# What a Thioesterase Surface Asks of a Minibinder

The surface covered here combines an exposed β-strand edge, rich in nonpolar and aromatic side chains, with a neighboring helix and a few charged residues. It belongs to a thioesterase family protein from Rhodospirillales, and the binder is an 81-residue minibinder. The structures and binding changes below are all computed; none has been measured in a lab.

Target: MTAIIMGDGGRLVHEEIVQPDWVDYNGHMNVAYYVLVFDHATDAMLGLLDMGDDYRTRTDSSDFVIESHVSYLSEVVKGDPLQVASLLLGFDDKRLHLFHHMYHGQNGQLCATIELMLVHVDMKSRRSAIFPGQVLESLRTFSENQQPFGQPSQCGAVIEIRRR
Starting binder: MRDLDDDIVLPEGPPRNLADLVLAFVRRFPELGRREPSSGTLTFEDEDGNEVVYEMTSRRLPDGAIEQRTRVRFRRVERRR

Structure prediction before any mutation:
């Protein structure tokens, strides 16, 4: 069953089943695999922003996570269906500010969240690079069409925010 | 961010995605994956001598949730001007 989560949770961009290899001896998913599921959601989100695999290969670019903030809220076990809803919180000419909510796909429980700051990087120079105009237009359009959202409570409210 | 101990050497350059970075941290600092307060750093040097410094911290919140933060710092090659 697929649920579309709009508004507070963001756009449903990814679904995944907890794999047997992802759980520890207690049967609970290791924290790294929560992040792997979020990486898959980030890839899906980048695809919606015209920065998918084809873009990255053609331009030899990457979007690098320079800061992340994960909240692990409940355990998940082998076979659990996961759904990830994503928000574009903001962007500038080089950076993306994304947020993902991970829900248990059967009961809707919020299992984890991640707040991400990514920077666009030219892989030859390994320096930050301005998004091409086409990508900036996709970002602007996505932002304008996104449903209104409240600040997620895990966005700094639960965790100390580091000033930059 | 202050410079950190770089005695820890991973076999290849920095991971290109966050999950692989978290796995590298959990292997080196097992407590980061176990819901205990902890912190760790990993430093990588590329072929040109540039350093990439990753810092990860985790802590347990009063409601039982685990918070995990990762910050990446790049030390840039000086520009000639």
């Amino acid at each position: 069953m697929t649920a579309i989560i709009m508004g507070d949770g963001g756009r449903l961009v990814h679904e995944e089943i907890v794999q047997p290899d992802w759980v520890d001896y207690n049967g609970h998913m290791n924290v790294a695999y929560y992040v792997l599921v979020f990486d898959h959601a980030t890839d899906a989100m980048l695809g919606l922003l015209d920065m998918g695999d084809d873009y990255r290969t053609r331009t030899d670019s990457s979007d690098f996570v320079i800061e992340s903030h994960v909240s692990y809220l409940s355990e998940v076990v082998k076979g659990d269906p996961l759904q990830v809803a994503s928000l574009l919180l903001g962007f500038d000419d080089k950076r993306l500010h994304l947020f993902h909510h991970m829900y248990h796909g059967q009961n809707g429980q919020l299992c984890a969240t991640i707040e991400l700051m990514l920077v666009h990087v030219d892989m030859k120079s390994r320096r930050s690079a301005i998004f091409p105009g086409q990508v900036l237009e996709s970002l602007r359009t996505f932002s304008e069409n996104q449903q209104p959202f409240g600040q997620p409570s895990q966005c700094g409210a639960v965790i100390e925010i580091r000033r930059r | 961010m202050r410079d950190l101990d770089d005695d820890i050497v991973l076999p290849e350059g920095p991971p290109r995605n966050l999950a692989d970075l978290v796995l590298a941290f959990v292997r080196r600092f097992p407590e980061l994956g176990r819901r205990e307060p902890s912190s760790g750093t990993l430093t990588f040097e590329d072929e040109d001598g540039n350093e990439v410094v990753y810092e990860m911290t985790s802590r347990r919140l009063p409601d039982g949730a685990i918070e995990q933060r990762t910050r990446v710092r790049f030390r840039r090659v000086e520009r000639r001007r």

In the starting model, binder strand 3 (residues 65 to 76) runs along target strand residues I66 to Y72, pairing backbone to backbone. Binder helix 1 lays L18, A19 and V22 against target A32, V35 and L36. Each design below is compared with the incumbent, the best design so far.

## 1. Positions 66, 67, 68 and 79

Q: Were the binder to carry I66S, E67R, Q68D and R79F, how would it fare against the target relative to the incumbent?

A: Likely worse, so the starting design stays. In strand 3, I66 pairs with target Y72 through the backbone and packs on it, E67 packs on H69, and Q68 pairs with V70 and hydrogen-bonds Y72. After the swaps, S66 and R67 hold no lasting contact and D68 only grazes Y72. F79, like R79, touches nothing steadily. The binder also settles in a different pose. Small or charged side chains probably suit this largely nonpolar strand poorly.

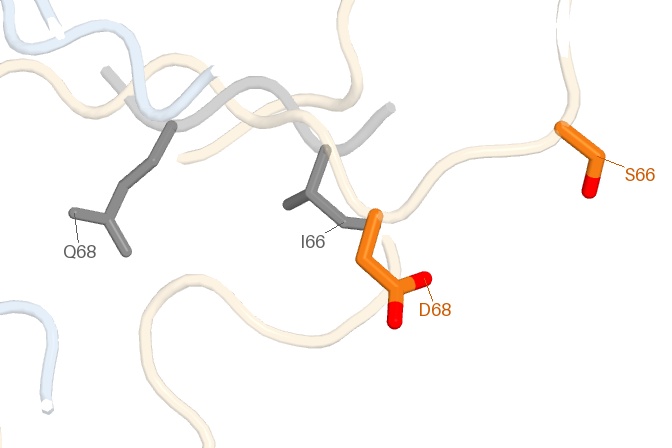
Close-up of I66S and Q68D, with the old side chains gray, the new ones orange and the target blue; no target residue is close enough to be drawn. Only one of the repeated predictions is pictured each time, with dashes for its possible hydrogen bonds; the text goes by what most predictions agree on, which may be fewer bonds.

## 2. Positions 70 and 79

Q: I'm planning to introduce T70I and R79K. What happens to binding?

A: Binding is predicted to increase, and this design becomes the incumbent. Position 70 sits in strand 3, where its backbone pairs with target S68 before and after the swap. Position 79, in a loop, has no steady contact either way. The listed contacts therefore don't explain the gain; isoleucine's preference for β-strands may help.

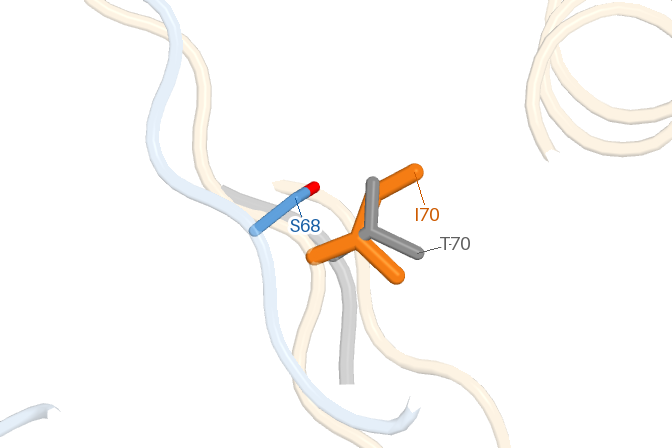
Close-up of T70I, with target S68.

## 3. Positions 7, 18, 54 and 66

Q: Do D7N, L18W, Y54L and I66V undermine what the incumbent already does well against the target?

A: Yes, severely, by prediction; the incumbent stays. Loop residue D7 gives up a salt bridge with target R127, and N7 merely brushes R127 and S128. On helix 1, W18 keeps V35 and V65 and adds S68, I114 and L116, while neighboring A19 loses its backbone hydrogen bond to D39. Y54 no longer packs on F64. V66 keeps I66's pairing and packing with Y72. More contact at W18 doesn't rescue the design; the indole may simply be too large for leucine's place.

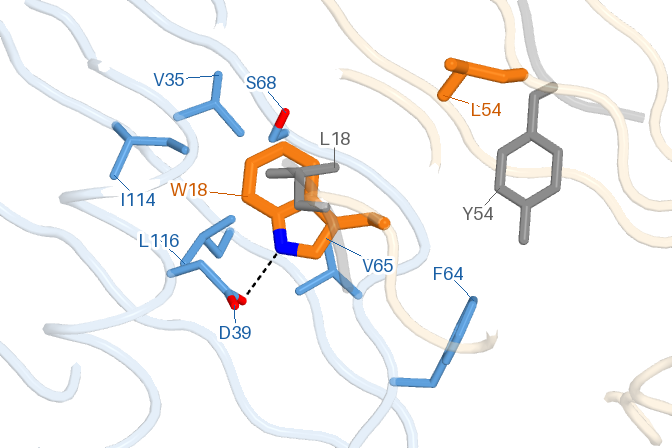
Close-up of L18W and Y54L, with target V35, D39, F64, V65, S68, I114 and L116.

## 4. Positions 7, 14, 66 and 67

Q: Would you kindly tell me whether the D7L, P14V, I66V and E67W variant is a gain or a loss for binding, in your view?

A: Seemingly a gain, on the model's prediction, and it becomes the incumbent. L7 packs on target R127 where D7 made a salt bridge. In the same loop region, V14 packs on F64, which P14 didn't reach. V66 preserves the contacts with Y72. W67 still packs on H69 but drops E67's hydrogen bond to it. The new nonpolar contact with F64 may contribute, though the four swaps aren't separated.

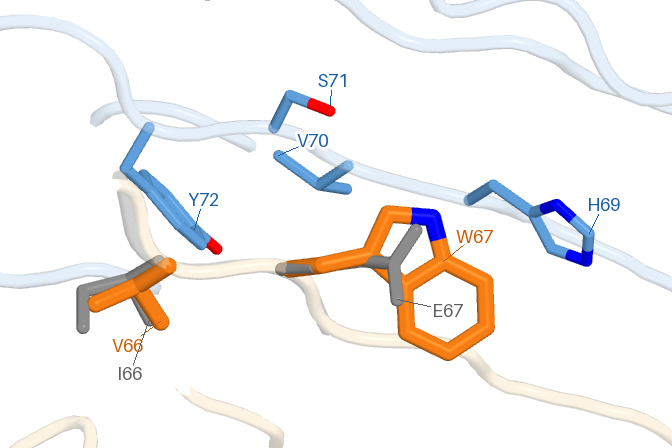
Close-up of I66V and E67W, with target H69, V70, S71 and Y72.

## 5. Positions 19, 33, 35 and 68

Q: Do A19I, G33W, R35N and Q68F weaken binding?

A: Yes, and by a wide margin in the prediction; the incumbent stays. I19 on helix 1 keeps its backbone hydrogen bond to D39 and widens its packing. W33, on helix 2, now packs on V31. F68 adds V35 and V70 but loses Q68's hydrogen bond to Y72. Loop residue R35 had hydrogen-bonded the backbone of M29, packed on V31 and formed a salt bridge with E75; N35 does none of this. Losing the positive charge opposite E75 is a plausible cost.

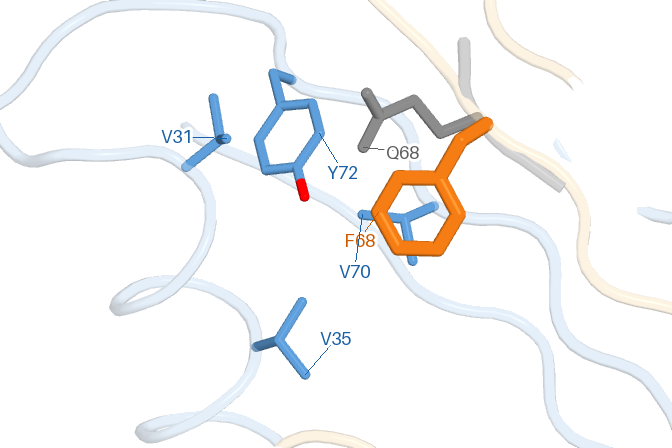
Close-up of Q68F, with target V31, V35, V70 and Y72.

## 6. Positions 33 and 71

Q: Were the binder to carry G33I and R71I, how would it fare relative to the incumbent?

A: Likely worse, so the incumbent holds. On helix 2, G33 grazes V31 and I33 grazes N30, a small change. In strand 3, R71 both packs on target E67 and forms a salt bridge with it; I71 only packs. An uncharged side chain can't answer E67's negative charge, which may account for part of the loss.

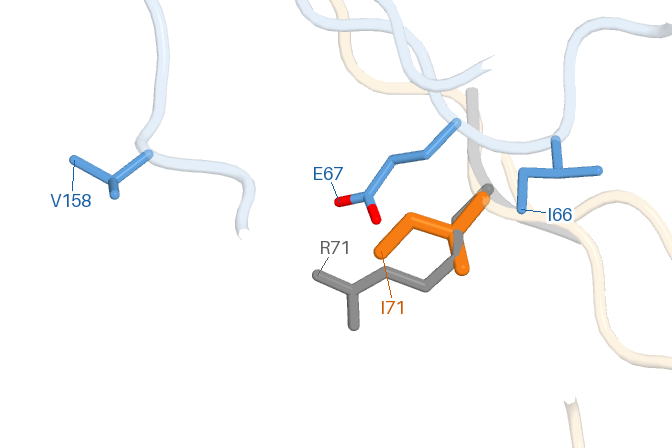
Close-up of R71I, with target I66, E67 and V158.

## 7. Positions 14, 66, 67 and 70

Q: I'm planning to introduce V14P, V66I, W67D and I70T. What happens to binding?

A: Binding is predicted to decrease, and the incumbent stays. P14 loses V14's packing on target F64. I66 and T70 keep the strand contacts with Y72 and S68. D67 still packs on H69 and gains hydrogen bonds to H69 and S71, so new polar contacts don't secure a better design. The lost nonpolar contact at F64 may matter, but the swaps came together.

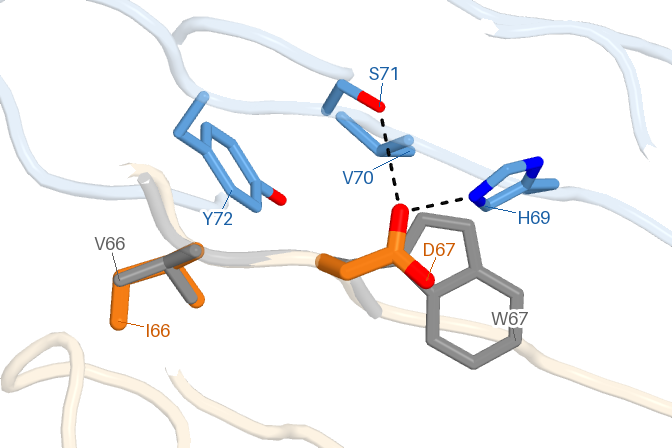
Close-up of V66I and W67D, with target H69, V70, S71 and Y72.

## 8. Positions 8 and 67

Q: Do I8V and W67E undermine what the incumbent already does well?

A: No, the design is predicted to keep pace, without replacing the incumbent. Loop residue I8 packs on target V119 and S128; V8 gives up V119 but gains backbone hydrogen bonding with S128. E67 keeps W67's packing on H69 and adds a hydrogen bond. Contacts lost and gained may roughly balance.

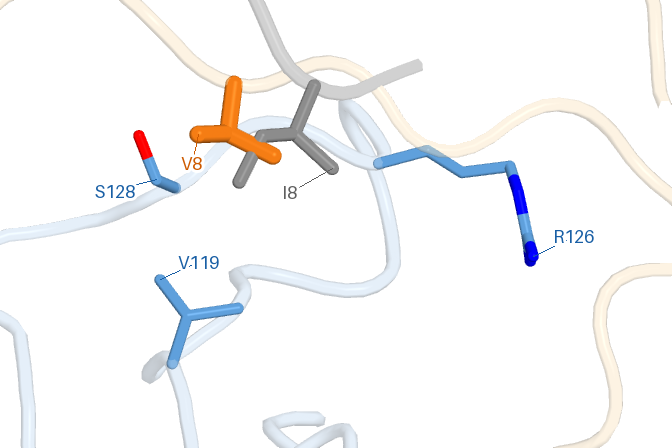
Close-up of I8V, with target V119, R126 and S128.

## 9. Positions 7, 8, 23 and 72

Q: Would you kindly tell me whether the L7D, I8V, L23R and V72A variant is a gain or a loss for binding, in your view?

A: Seemingly a gain, as predicted, and it becomes the incumbent. D7 restores the salt bridge with target R127, where L7 had only packed. V8 again pairs with S128. On helix 1, R23 only skims A32 and Y33, whereas L23 packed on A32. A72 in strand 3 keeps its pairing and packing with I66. Opposite charges at D7 and R127 may help, although L7 also arrived in an improved design.

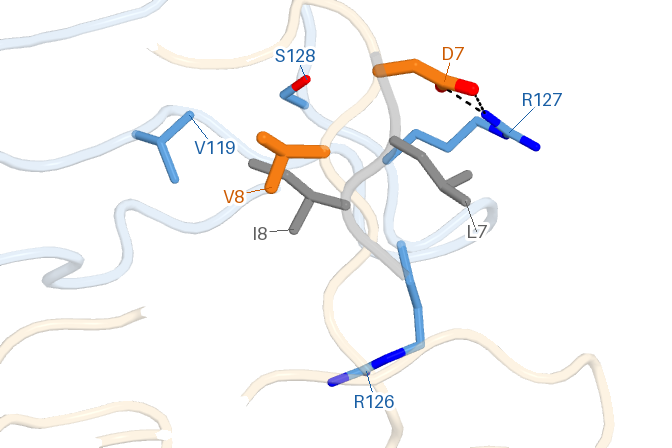
Close-up of L7D and I8V, with target V119, R126, R127 and S128.

## 10. Positions 8, 10, 11 and 14

Q: Do V8D, L10Y, P11Q and V14Y weaken binding?

A: Yes, by prediction; the incumbent stays. All four lie in the binder's N-terminal loop. D8 takes up a salt bridge with target R127 as D7 loses its own, and the backbone bonds to S128 vanish. L10 had packed on F64 and V121 and hydrogen-bonded R126 through its backbone; Y10 only skims F64 and R126. Q11 trades a backbone bond to R126 for packing on M123, and Y14 still packs on F64. Tyrosine may be too bulky for leucine's place at 10.

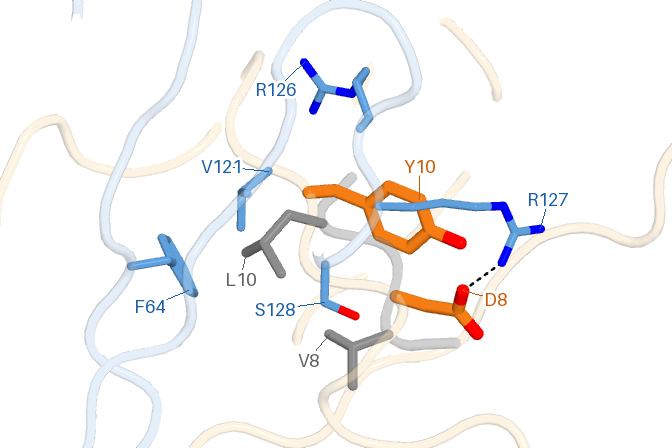
Close-up of V8D and L10Y, with target F64, V121, R126, R127 and S128.

## 11. Positions 4 and 8

Q: Were the binder to carry L4Y and V8F, how would it fare relative to the incumbent?

A: Likely on par, so the incumbent stays. In the loop, Y4 keeps L4's packing on target I66 and R95 and adds hydrogen bonds to E67 and R95. F8 retains backbone pairing with S128 and packs on V119 and S128. Both aromatics keep nonpolar contact, which may be why little changes.

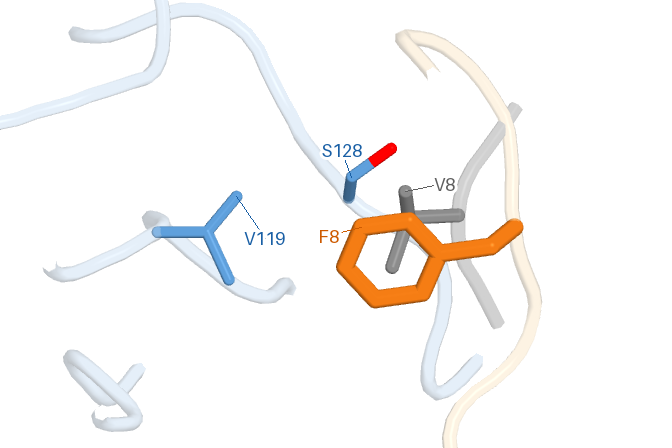
Close-up of V8F, with target V119 and S128.

## 12. Positions 2, 18, 67 and 68

Q: I'm planning to introduce R2H, L18K, W67N and Q68M. What happens to binding?

A: Binding is predicted to drop sharply; the incumbent stays. Loop residue R2 loses its salt bridge with target E67 and its backbone bond to R95. K18 gains a salt bridge with D39 but no longer packs on V35. N67 swaps packing on H69 and V158 for a hydrogen bond to S71, and M68 loses Q68's bond to Y72 while keeping the V70 pairing. R35 also loses its contacts with M29, V31 and E75. A charged lysine probably sits uneasily among nonpolar neighbors.

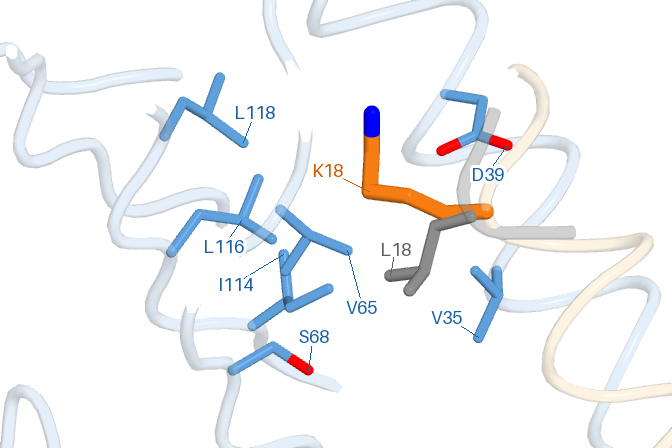
Close-up of L18K, with target V35, D39, V65, S68, I114, L116 and L118.

## 13. Positions 7, 10, 15 and 35

Q: Do D7Q, L10D, P15Y and R35Y undermine what the incumbent already does well?

A: Yes, the prediction says they do, and the incumbent stays. Q7 loses the salt bridge with target R127. D10 loses L10's packing on F64 and V121 and its backbone bonds to R126. Y15 gives up P15's faint touch on F64. Y35 bonds to the backbones of M29 and V31 and packs on V31 and Y72, but can't replace R35's salt bridge with E75. Placing a charge at 10, beside nonpolar F64 and V121, is a likely cost.

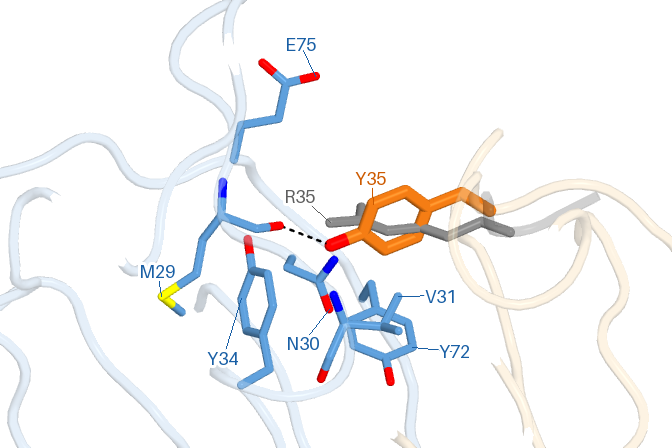
Close-up of R35Y, with target M29, N30, V31, Y34, Y72 and E75.

## 14. Positions 6, 10, 19 and 71

Q: Would you kindly tell me whether the D6Y, L10F, A19V and R71F variant is a gain or a loss for binding, in your view?

A: Seemingly a heavy loss, as modelled; the incumbent stays. In the incumbent, D6's backbone bonds to target K94, L10 packs on F64 and V121, A19 packs on V35 and L36, and R71 pairs with E67. The prediction gives no trustworthy placement for the new design, so its contacts can't be read and the cause stays open.

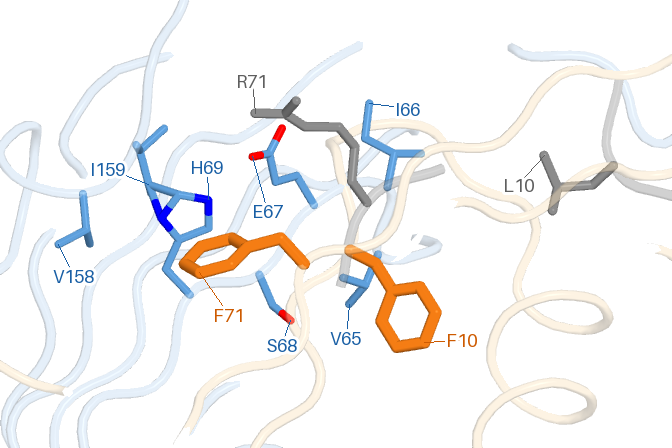
Close-up of L10F and R71F, laid onto the earlier design's pose, with target V65, I66, E67, S68, H69, V158 and I159.

## 15. Positions 8, 66, 68 and 71

Q: Do V8S, V66Q, Q68I and R71Y weaken binding?

A: Yes, by prediction, and the incumbent stays. S8 only brushes target R126, R127 and S128, losing V8's backbone bonds. Q66 keeps the contacts with Y72. I68 keeps its pairing with V70 but not the side-chain bond to Y72. Y71 packs on E67 without R71's salt bridge, and D7 loses its salt bridge with R127. The missing positive charge at 71 may contribute.

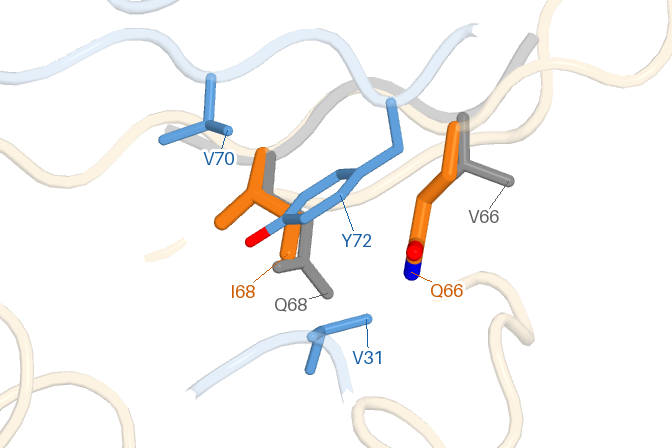
Close-up of V66Q and Q68I, with target V31, V70 and Y72.

## The best design

The incumbent from design 9 is the overall best, predicted to bind far better than the start.

Final binder: MRDLDDDVVLPEGVPRNLADLVRAFVRRFPELGRREPSSGTLTFEDEDGNEVVYEMTSRRLPDGAVWQRIRARFRRVEKRR

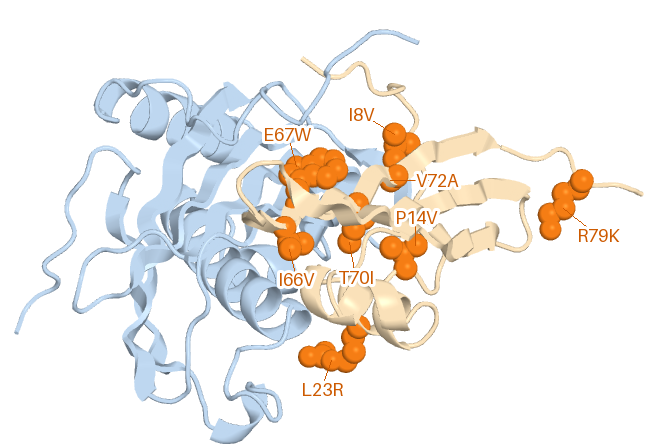
The whole final complex, with the target pale blue, the binder pale orange and the side chains that differ from the start shown as orange spheres.

## What this target wants from a binder

The predictions favor a strand that pairs with target I66 to Y72. Position 66 does well with valine or isoleucine; serine and glutamine appear only in losing designs. Q68 is worth keeping for its bond to Y72, since D, F, M and I all came with losses. Position 70 seems to favor isoleucine over threonine, and 67 accepts tryptophan or glutamate.

On helix 1, the predictions favor leucine at 18 and alanine at 19; larger or charged replacements came with large losses. In the N-terminal loop, L10 suits nonpolar F64 and V121, and V14 suits F64. Position 8 tolerates valine, isoleucine or phenylalanine, but not evidently aspartate or serine.

Charge matters in a few places: R71 faces E67, R35 faces E75 and D7 faces R127, though leucine at 7 also appeared in an improved design. The things to avoid are neutral swaps at 35 and 71, charge at 10 or 18, and trust in contact gains alone. Most swaps were tried in groups, so these remain leanings, not proven rules.